Side-chain swaps in an antibody Fv against a STAS domain protein

The starting design was an antibody Fv modelled against a STAS domain-containing protein from Streptomycetaceae.

Target sequence: MLDVAGDLVQGTGPLLHAAVTGALTTHPSPRELLMDLSELRFCDSGGLNALVRAHRHAREAGTELHLLNPTTPVAFLLHLTGMAQVLRVSPDPAAATIHGAAGAP

Starting design: VH: QVQLVQSGAEVKKPGASVKVSCKASGYTFTIYAINWVRQAPGQGLEWMGLITKFIDFANYAQKLQGRVTMTTDTSTSTAYMELRSLRSDDTAVYYCARVDSTPFFAYWGQGTLVTVSS VL: DIQMTQSPSSLSASVGDRVTITCKASQNIYSYLGWYQQKPGKAPKRLIYSVSNLDSGVPSRFSGSGSGTEFTLTISNLQPEDFATYYCQQAYLSPNTFGQGTKLEIK

In silico complex, binder last:
């Protein structure tokens, strides 16, 4: 399990890459890598790119990456951009009724 | 209000290509992904892929890899889906669609019938 | 991929009837289940999101329930405008798959 906190942006993306690389090079390599996003306060397009690269890196190692418990702003970003259909995002089951009313532009 | 307006119906021969357009209005185009979904006559809905300009990313259904390209023109708020090497079983209505604040498709284009026949 | 299986594939009913459509997922999708209505020649229309939340303008005679792997759409007091095809969709994991559809016909 990796804990991601604070801001995930272009400047902090290399920290994420290093942490993911470290987790993927354990012996044996994990079947699944869990990434807890509950303390991730901010994510922009640079941060989203870092998550996509982590996903690709994990798949190349034969590892399934799971993103857990995104904060409301991060979950919103993942859904609007379509990344929730690409990245495996598993919110808390109690929060499955996602924030905000349907029909928001 | 959000609207997705698609190009008109097309008739193609096997082996040709088709490019369907989807013009978006009523929202900030670059933030939301455009999804493409098709429906063969009398059949269910099949997700084809998505394109997002938020991070310049496209993702395609595995069975369509190599035959499909999704692009956008942000100056006209228009998404495109091109399907190459058409076969008769590509005959379908092609929809563009967008989610709202939920992960479910709130907004749909009117659909574009593509008929592939000899 | 998460497979979504609807039952029945078709059903006939009369105006005023109560009908139930079932959707089963091949694995736990929690509450990431939506329902769509489609009439001939028209795009799908979202009815229900996240299992049980009615979309704006959807009559209260429509309701959804379930969790985990088994979900239902119930239509009470059927009206002529309710005769259509209904699809469920999971939005838990990519690719977000649809059920094969249930055609509701007037008897």
């Amino acid at each position: 399990m990796l804990d991601v906190a604070g801001d995930l942006v272009q400047g902090t993306g290399p920290l994420l890459h290093a942490a993911v690389t470290g987790a993927l090079t354990t012996h044996p390599s994990p079947r699944e890598l869990l990434m807890d996003l509950s303390e991730l306060r901010f994510c922009d397009s640079g941060g989203l790119n870092a998550l996509v690269r982590a996903h690709r890196h994990a798949r190349e190692a034969g590892t399934e990456l799971h993103l857990l418990n995104p904060t409301t702003p991060v979950a919103f970003l993942l859904h609007l951009t379509g990344m929730a259909q690409v990245l495996r995002v598993s919110p808390d089951p109690a929060a499955a009724t996602i924030h905000g009313a349907a029909g928001a532009p | 209000q959000v609207q997705l307006v698609q190009s008109g119906a097309e008739v193609k021969k096997p082996g040709a290509s088709v490019k369907v357009s989807c013009k978006a209005s009523g929202y900030t185009f670059t933030i939301y992904a455009i999804n493409w979904v098709r429906q063969a006559p009398g059949q269910g809905l099949e997700w084809m892929g998505l394109i997002t300009k938020f991070i310049d990313f496209a993702n395609y259904a595995q069975k369509l890899q190599g035959r499909v390209t999704m692009t956008t023109d942000t100056s006209t708020s228009t998404a495109y889906m091109e399907l190459r090497s058409l076969r008769s079983d590509d005959t379908a209505v092609y929809y563009c669609a967008r989610v709202d604040s939920t992960p479910f498709f709130a907004y749909w284009g009117q659909g574009t019938l593509v008929t592939v026949s000899s | 991929d998460i497979q979504m299986t609807q039952s029945p594939s078709s059903l006939s009913a009369s105006v005023g009837d109560r009908v139930t459509i079932t959707c089963k997922a091949s694995q736990n999708i929690y509450s990431y289940l939506g329902w769509y209505q489609q009439k001939p020649g028209k795009a799908p229309k979202r009815l229900i999101y996240s299992v049980s939340n009615l979309d704006s303008g959807v009559p209260s005679r429509f309701s959804g329930s379930g969790s985990g792997t088994e979900f239902t759409l119930t239509i009470s007091n059927l009206q002529p405008e309710d005769f259509a095809t209904y699809y469920c969709q999971q939005a838990y994991l990519s690719p977000n798959t649809f059920g094969q559809g249930t055609k509701l016909e007037i008897k």

Binder residues are marked VH or VL and numbered sequentially along each chain, and unmarked residues are the target's. Every structure, gain, loss and tie described here was computed, not measured.

The binder's CDR-H2 lay against the target's helices around Leu48 and Met83, and VH Ala33 formed a backbone hydrogen bond with Leu80. Both chains met at Gln85, while CDR-H3 reached the C-terminal tail and VL covered the loop beginning at Arg88. Each variant was compared with the reference, the best design up to that point.

1. Leucine in place of VH Asp100, with aspartate in place of VL Leu93, was favored by the calculation. VH Asp100 had touched Ala102 and Gly103 and hydrogen-bonded to the latter's backbone, whereas leucine rested on Pro105. VL Asp93 kept the contact with Arg88 and added a salt bridge. Both swaps plausibly suited their partners, but the pose also shifted, and neither could take sole credit. This variant became the reference.

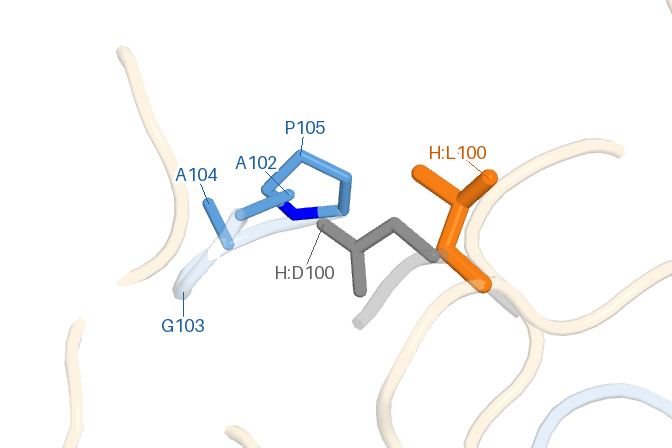
Leucine in place of VH Asp100 beside target residues Ala102 to Pro105, with the old side chain gray, the new one orange and the target blue. Throughout, dashed lines are the polar contacts of just the one model drawn; only those that persist from model to model count as bonds in the text.

2. Tyrosine in place of VH Ile55 scored far below the reference. Isoleucine had nestled against Ser45, Leu48, Asn49 and Met83, and the variant could not be placed reliably on the target. The ring was probably too bulky for this helical surface.

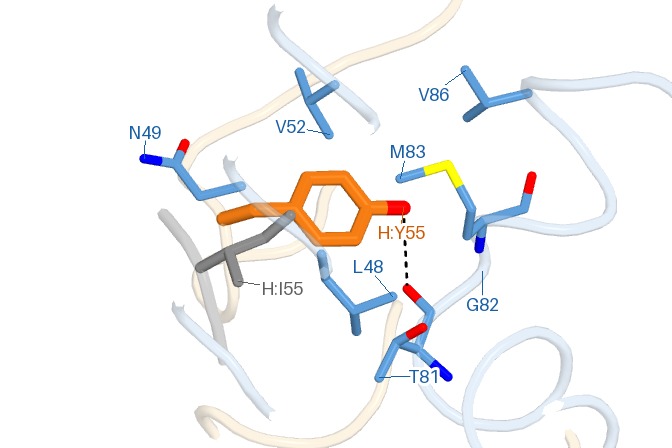
Tyrosine in place of VH Ile55, near Leu48, Asn49 and Met83.

3. Methionine in place of VH Leu50 and serine in place of VH Thr52 brought a predicted loss. Methionine kept leucine's contact with Gly82 but not with Gln85, while serine preserved the hydrogen bond to the Thr81 backbone. Looser packing may have been responsible, though the swaps were not separated.

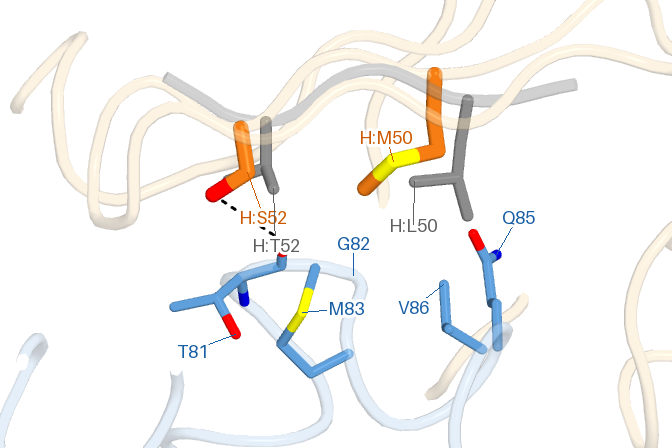
Methionine in place of VH Leu50 and serine in place of VH Thr52, near Thr81, Gly82 and Gln85.

4. Phenylalanine in place of VL Tyr92 scored about level with the reference, which was kept. Losing the hydroxyl removed a hydrogen bond to His66, but the ring lay against both His66 and Arg88. The hydroxyl therefore seemed dispensable.

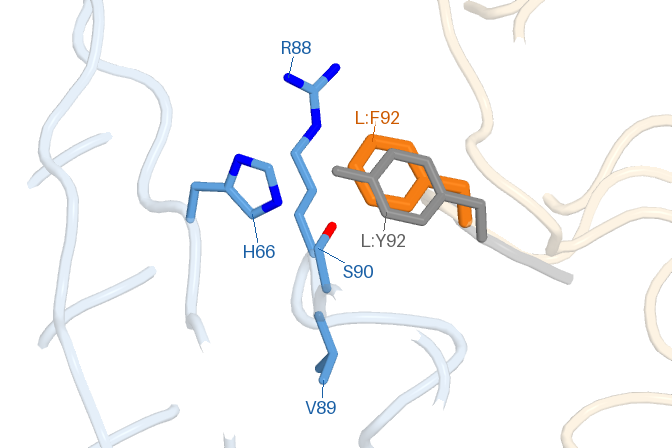
Phenylalanine in place of VL Tyr92, near His66 and Arg88.

5. With histidine in place of VH Tyr32 and arginine in place of VL Tyr92, the predicted effect was negative. Histidine still touched Leu80. Arginine traded the His66 and Arg88 contacts for hydrogen bonds to Ser90 and the Val89 backbone. A positive charge near Arg88 may have been unwelcome, but either swap could have contributed.

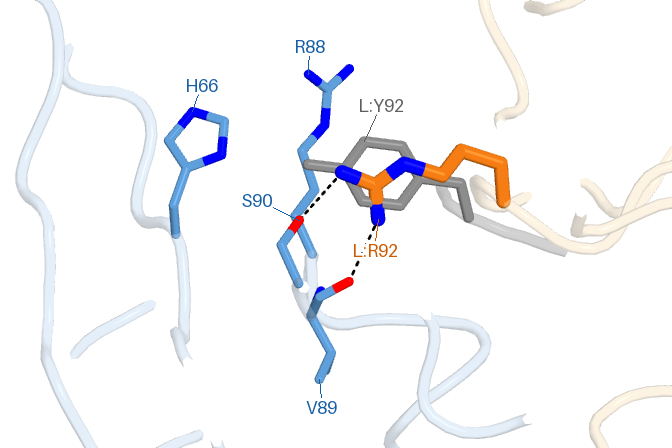
Arginine in place of VL Tyr92, near His66, Arg88, Val89 and Ser90.

6. Glutamine in place of VH Val99, together with arginine in place of VL Tyr32, was disfavored by the calculation. Valine had only grazed the target, whereas glutamine hydrogen-bonded to Gln85 and the His79 backbone. Arginine kept tyrosine's bond to the Val89 backbone, added one to the Ala84 backbone and formed a salt bridge with Asp92. These gains may not have repaid the cost of removing water from such polar groups.

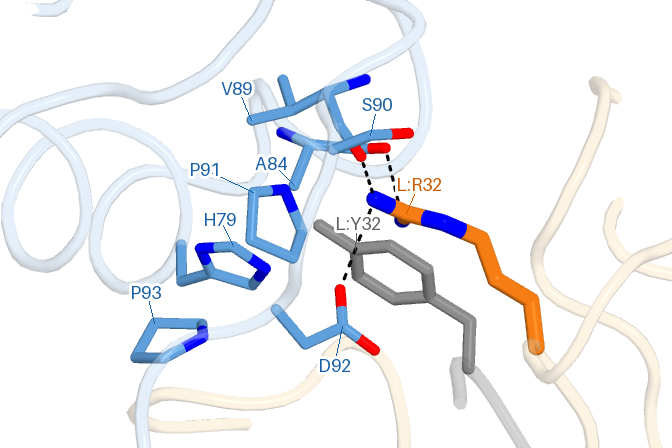
Arginine in place of VL Tyr32, near Ala84, Val89 and Asp92.

7. Arginine in place of VL Asn96 was predicted to bind worse. Asparagine had hydrogen-bonded to both the backbone and side chain of Gln85, while arginine merely leaned on that residue. The short amide appeared better matched to the site.

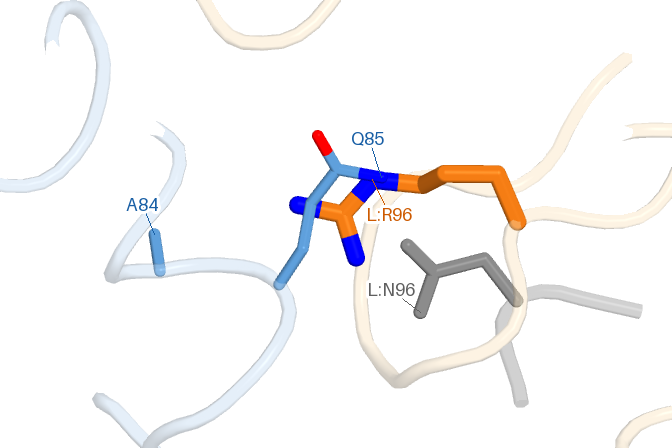
Arginine in place of VL Asn96, near Ala84 and Gln85.

8. Isoleucine in place of VH Phe54 produced a predicted gain and was carried forward. The ring had contacted Ser45, Leu48, Leu77 and Thr81, yet isoleucine only brushed Ser45. Elsewhere, VH Thr52 settled against Thr81 and VL Ser94 against Val86. The smaller side chain may have let the binder seat better, although its own contacts did not explain the gain.

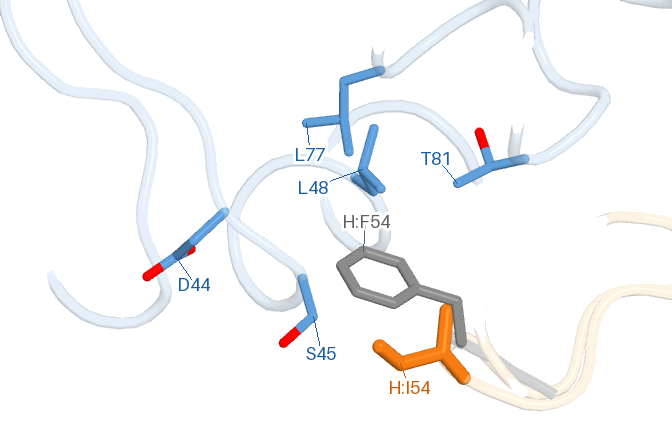
Isoleucine in place of VH Phe54, near Ser45, Leu48, Leu77 and Thr81.

9. Aspartate in place of VH Leu100, restoring the starting residue, caused a large predicted loss. The hydrogen bond to the Gly103 backbone returned, but the contact with Pro105 disappeared. This lone swap supported leucine's part in the first variant's gain, probably because a nonpolar side chain suited the alanine- and proline-rich tail.

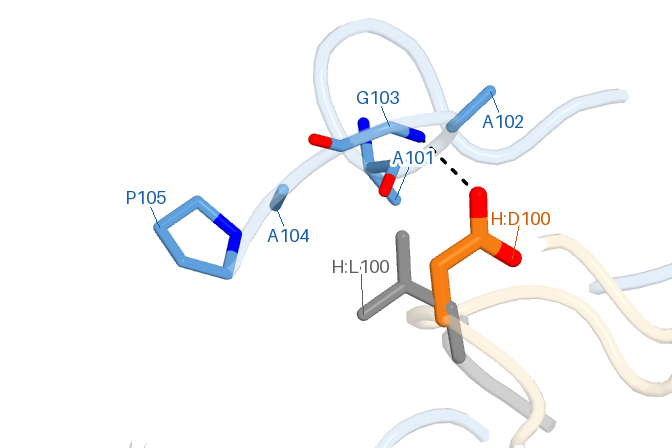
Aspartate in place of VH Leu100, near Gly103 and Pro105.

10. Phenylalanine in place of VL Tyr32 and serine in place of VL Asp55 were strongly disfavored by the calculation. Tyrosine had touched Val89 and Asp92 and hydrogen-bonded to the Val89 backbone, but phenylalanine held no lasting contact. Neither residue at VL position 55 engaged the target steadily. The missing hydroxyl was the likelier cause, though an indirect effect of serine remained possible.

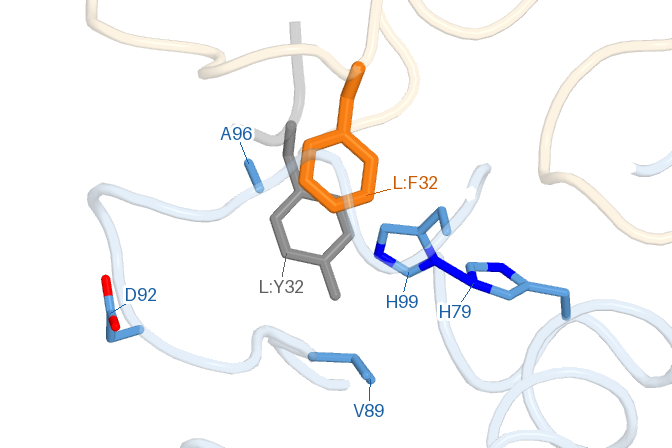
Phenylalanine in place of VL Tyr32, near Val89 and Asp92.

11. Glycine in place of VH Ala33 scored far below the reference. The backbone hydrogen bond to Leu80 survived, so this residue's contacts offered no explanation. Removing the methyl group may have loosened the loop or left a small cavity.

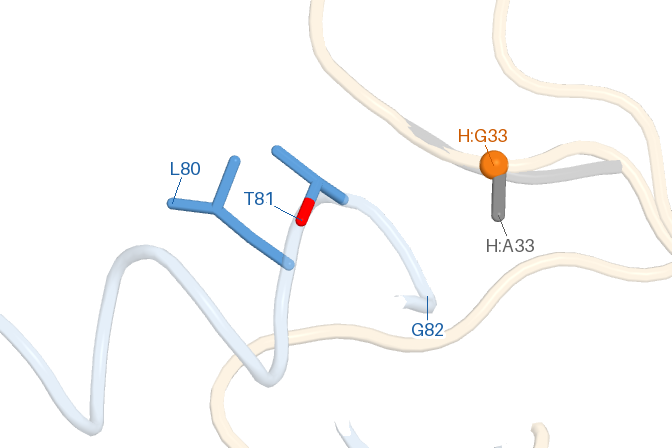
Glycine in place of VH Ala33, near Leu80, Thr81 and Gly82.

12. For leucine in place of VH Thr52 plus aspartate in place of VH Leu100, the predicted effect was strongly negative. No dependable binding mode emerged. Leucine lacked the hydroxyl with which threonine could bond to the Thr81 backbone, but aspartate had already been costly alone, leaving leucine's share unknown.

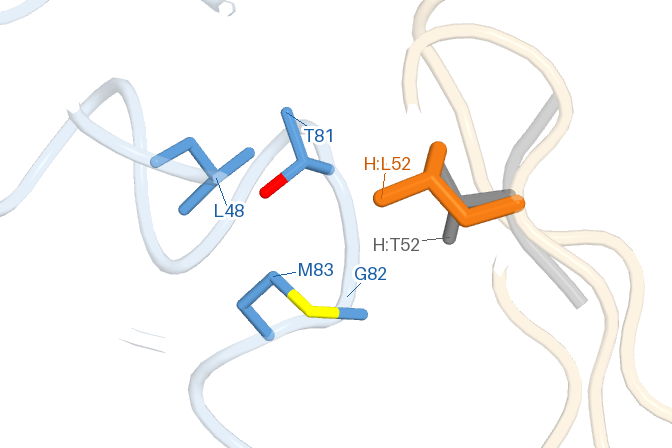
Leucine in place of VH Thr52, near Thr81, Gly82 and Met83.

13. Lysine in place of VL Asn96 was predicted to bind far worse. It still touched Gln85 and hydrogen-bonded to its side chain, but the backbone bond was lost and the pose moved. As with arginine, a long, positive side chain seemed a poor substitute for the compact amide.

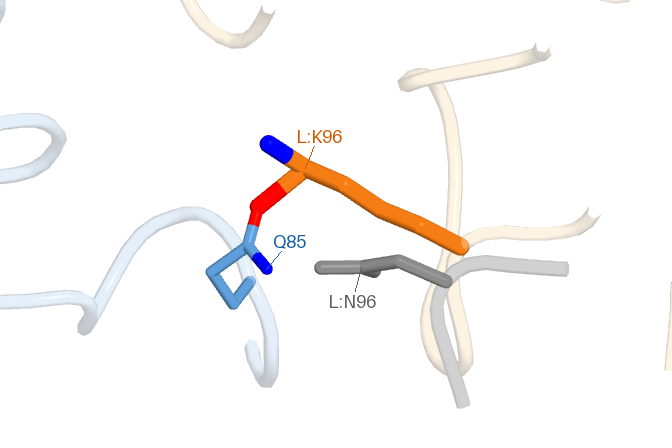
Lysine in place of VL Asn96, beside Gln85.

14. Leucine in place of VH Ile31 and glutamine in place of VL Asp93 led to a large predicted loss. The original residues had contacted Leu80 and Arg88, respectively, and the new complex was too uncertain to interpret. Neutral glutamine could not have kept the salt bridge, but this pair alone did not locate the cause.

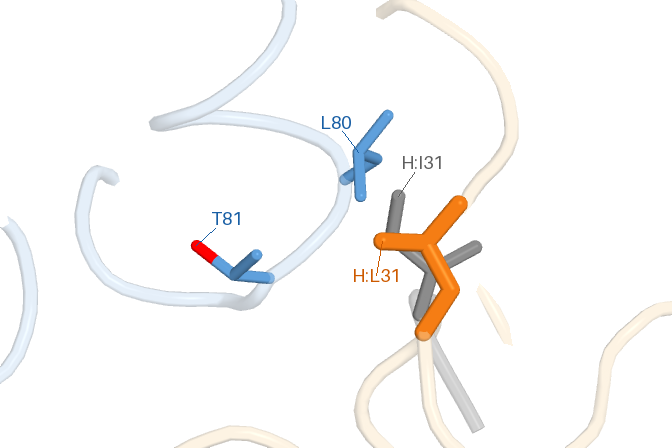
Leucine in place of VH Ile31, near Leu80 and Thr81.

15. Proline in place of VH Phe104 scored above the reference and replaced it. Neither residue made a persistent target contact, and VH Ser101 lost a backbone hydrogen bond to His79. The contacts did not account for the gain, though proline may have stiffened CDR-H3 in a useful shape.

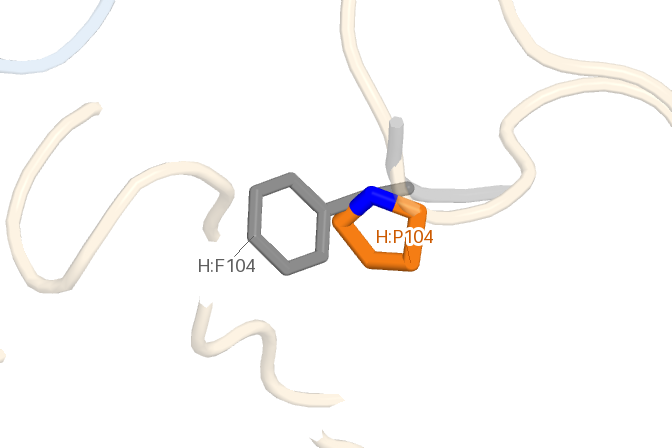
Proline in place of VH Phe104, with no target residue close enough to be drawn.

16. Leucine in place of VH Ile31, this time alone, made little predicted difference and was not kept. Isoleucine had by now only skimmed Leu77, Leu80 and Thr81, while leucine lay against Leu80. This tolerance pointed to VL Gln93 as the problem in variant 14, although the reference had since changed.

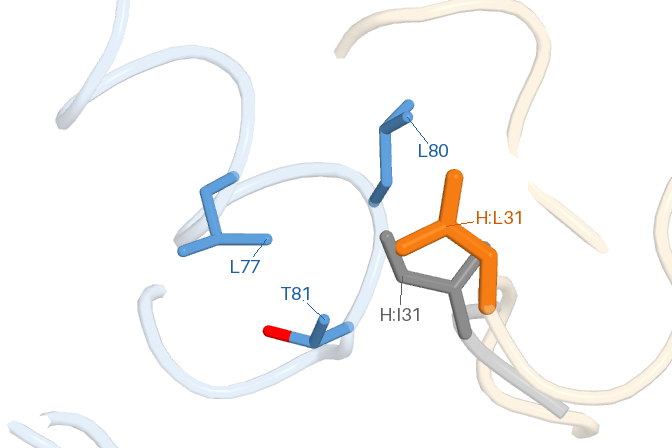
Leucine in place of VH Ile31, near Leu77, Leu80 and Thr81.

17. The calculation strongly disfavored valine in place of VH Ile55 combined with glutamine in place of VL Asp93. The shorter valine retained Leu48 and Asn49 but no longer reached Met83. Glutamine still touched Arg88, with a hydrogen bond replacing the salt bridge. Both changes plausibly weakened the modelled interface, and their shares were unresolved.

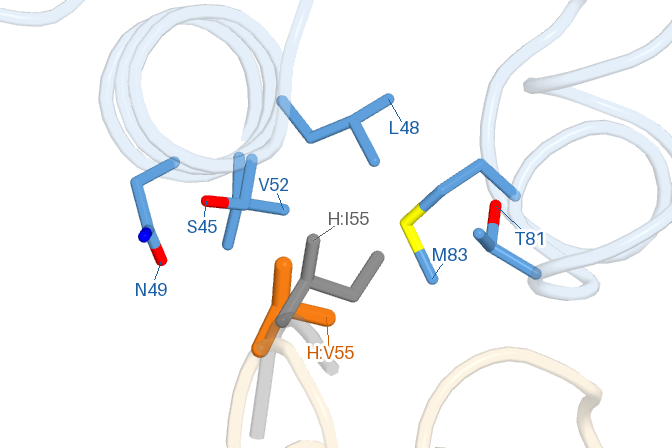
Valine in place of VH Ile55, near Leu48, Asn49 and Met83.

The best design overall was variant 15, carrying VH Ile54, VH Leu100, VH Pro104 and VL Asp93. It scored far above the start, and its interface was predicted with moderate confidence.

Final design: VH: QVQLVQSGAEVKKPGASVKVSCKASGYTFTIYAINWVRQAPGQGLEWMGLITKIIDFANYAQKLQGRVTMTTDTSTSTAYMELRSLRSDDTAVYYCARVLSTPPFAYWGQGTLVTVSS VL: DIQMTQSPSSLSASVGDRVTITCKASQNIYSYLGWYQQKPGKAPKRLIYSVSNLDSGVPSRFSGSGSGTEFTLTISNLQPEDFATYYCQQAYDSPNTFGQGTKLEIK

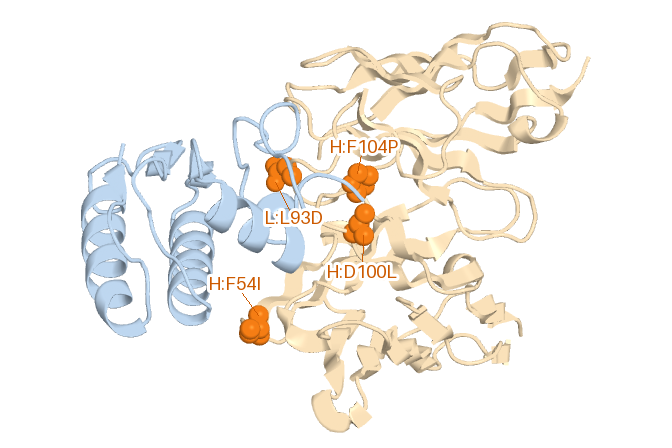
The whole final complex, with the target pale blue, the binder pale orange and the side chains that differ from the start as orange spheres.

Against this target, the predictions favored nonpolar side chains of moderate size in VH: leucine at 100 against Pro105, isoleucine at 55 against Leu48 and Met83, and isoleucine over phenylalanine at 54. They also preferred VH Ala33 beside Leu80 and, away from direct contact, VH Pro104.

In VL, they favored well-matched polar partners, most clearly Asn96 for Gln85. Asp93 for Arg88 and Tyr32 for the Val89 backbone also appeared valuable, though that evidence came from paired swaps. VL position 92 accepted tyrosine or phenylalanine, and VH position 31 isoleucine or leucine.

The calculations argued against tyrosine at VH 55, glycine at VH 33, aspartate at VH 100 and long, positive side chains at VL 96. Extra hydrogen bonds alone did not ensure a predicted gain.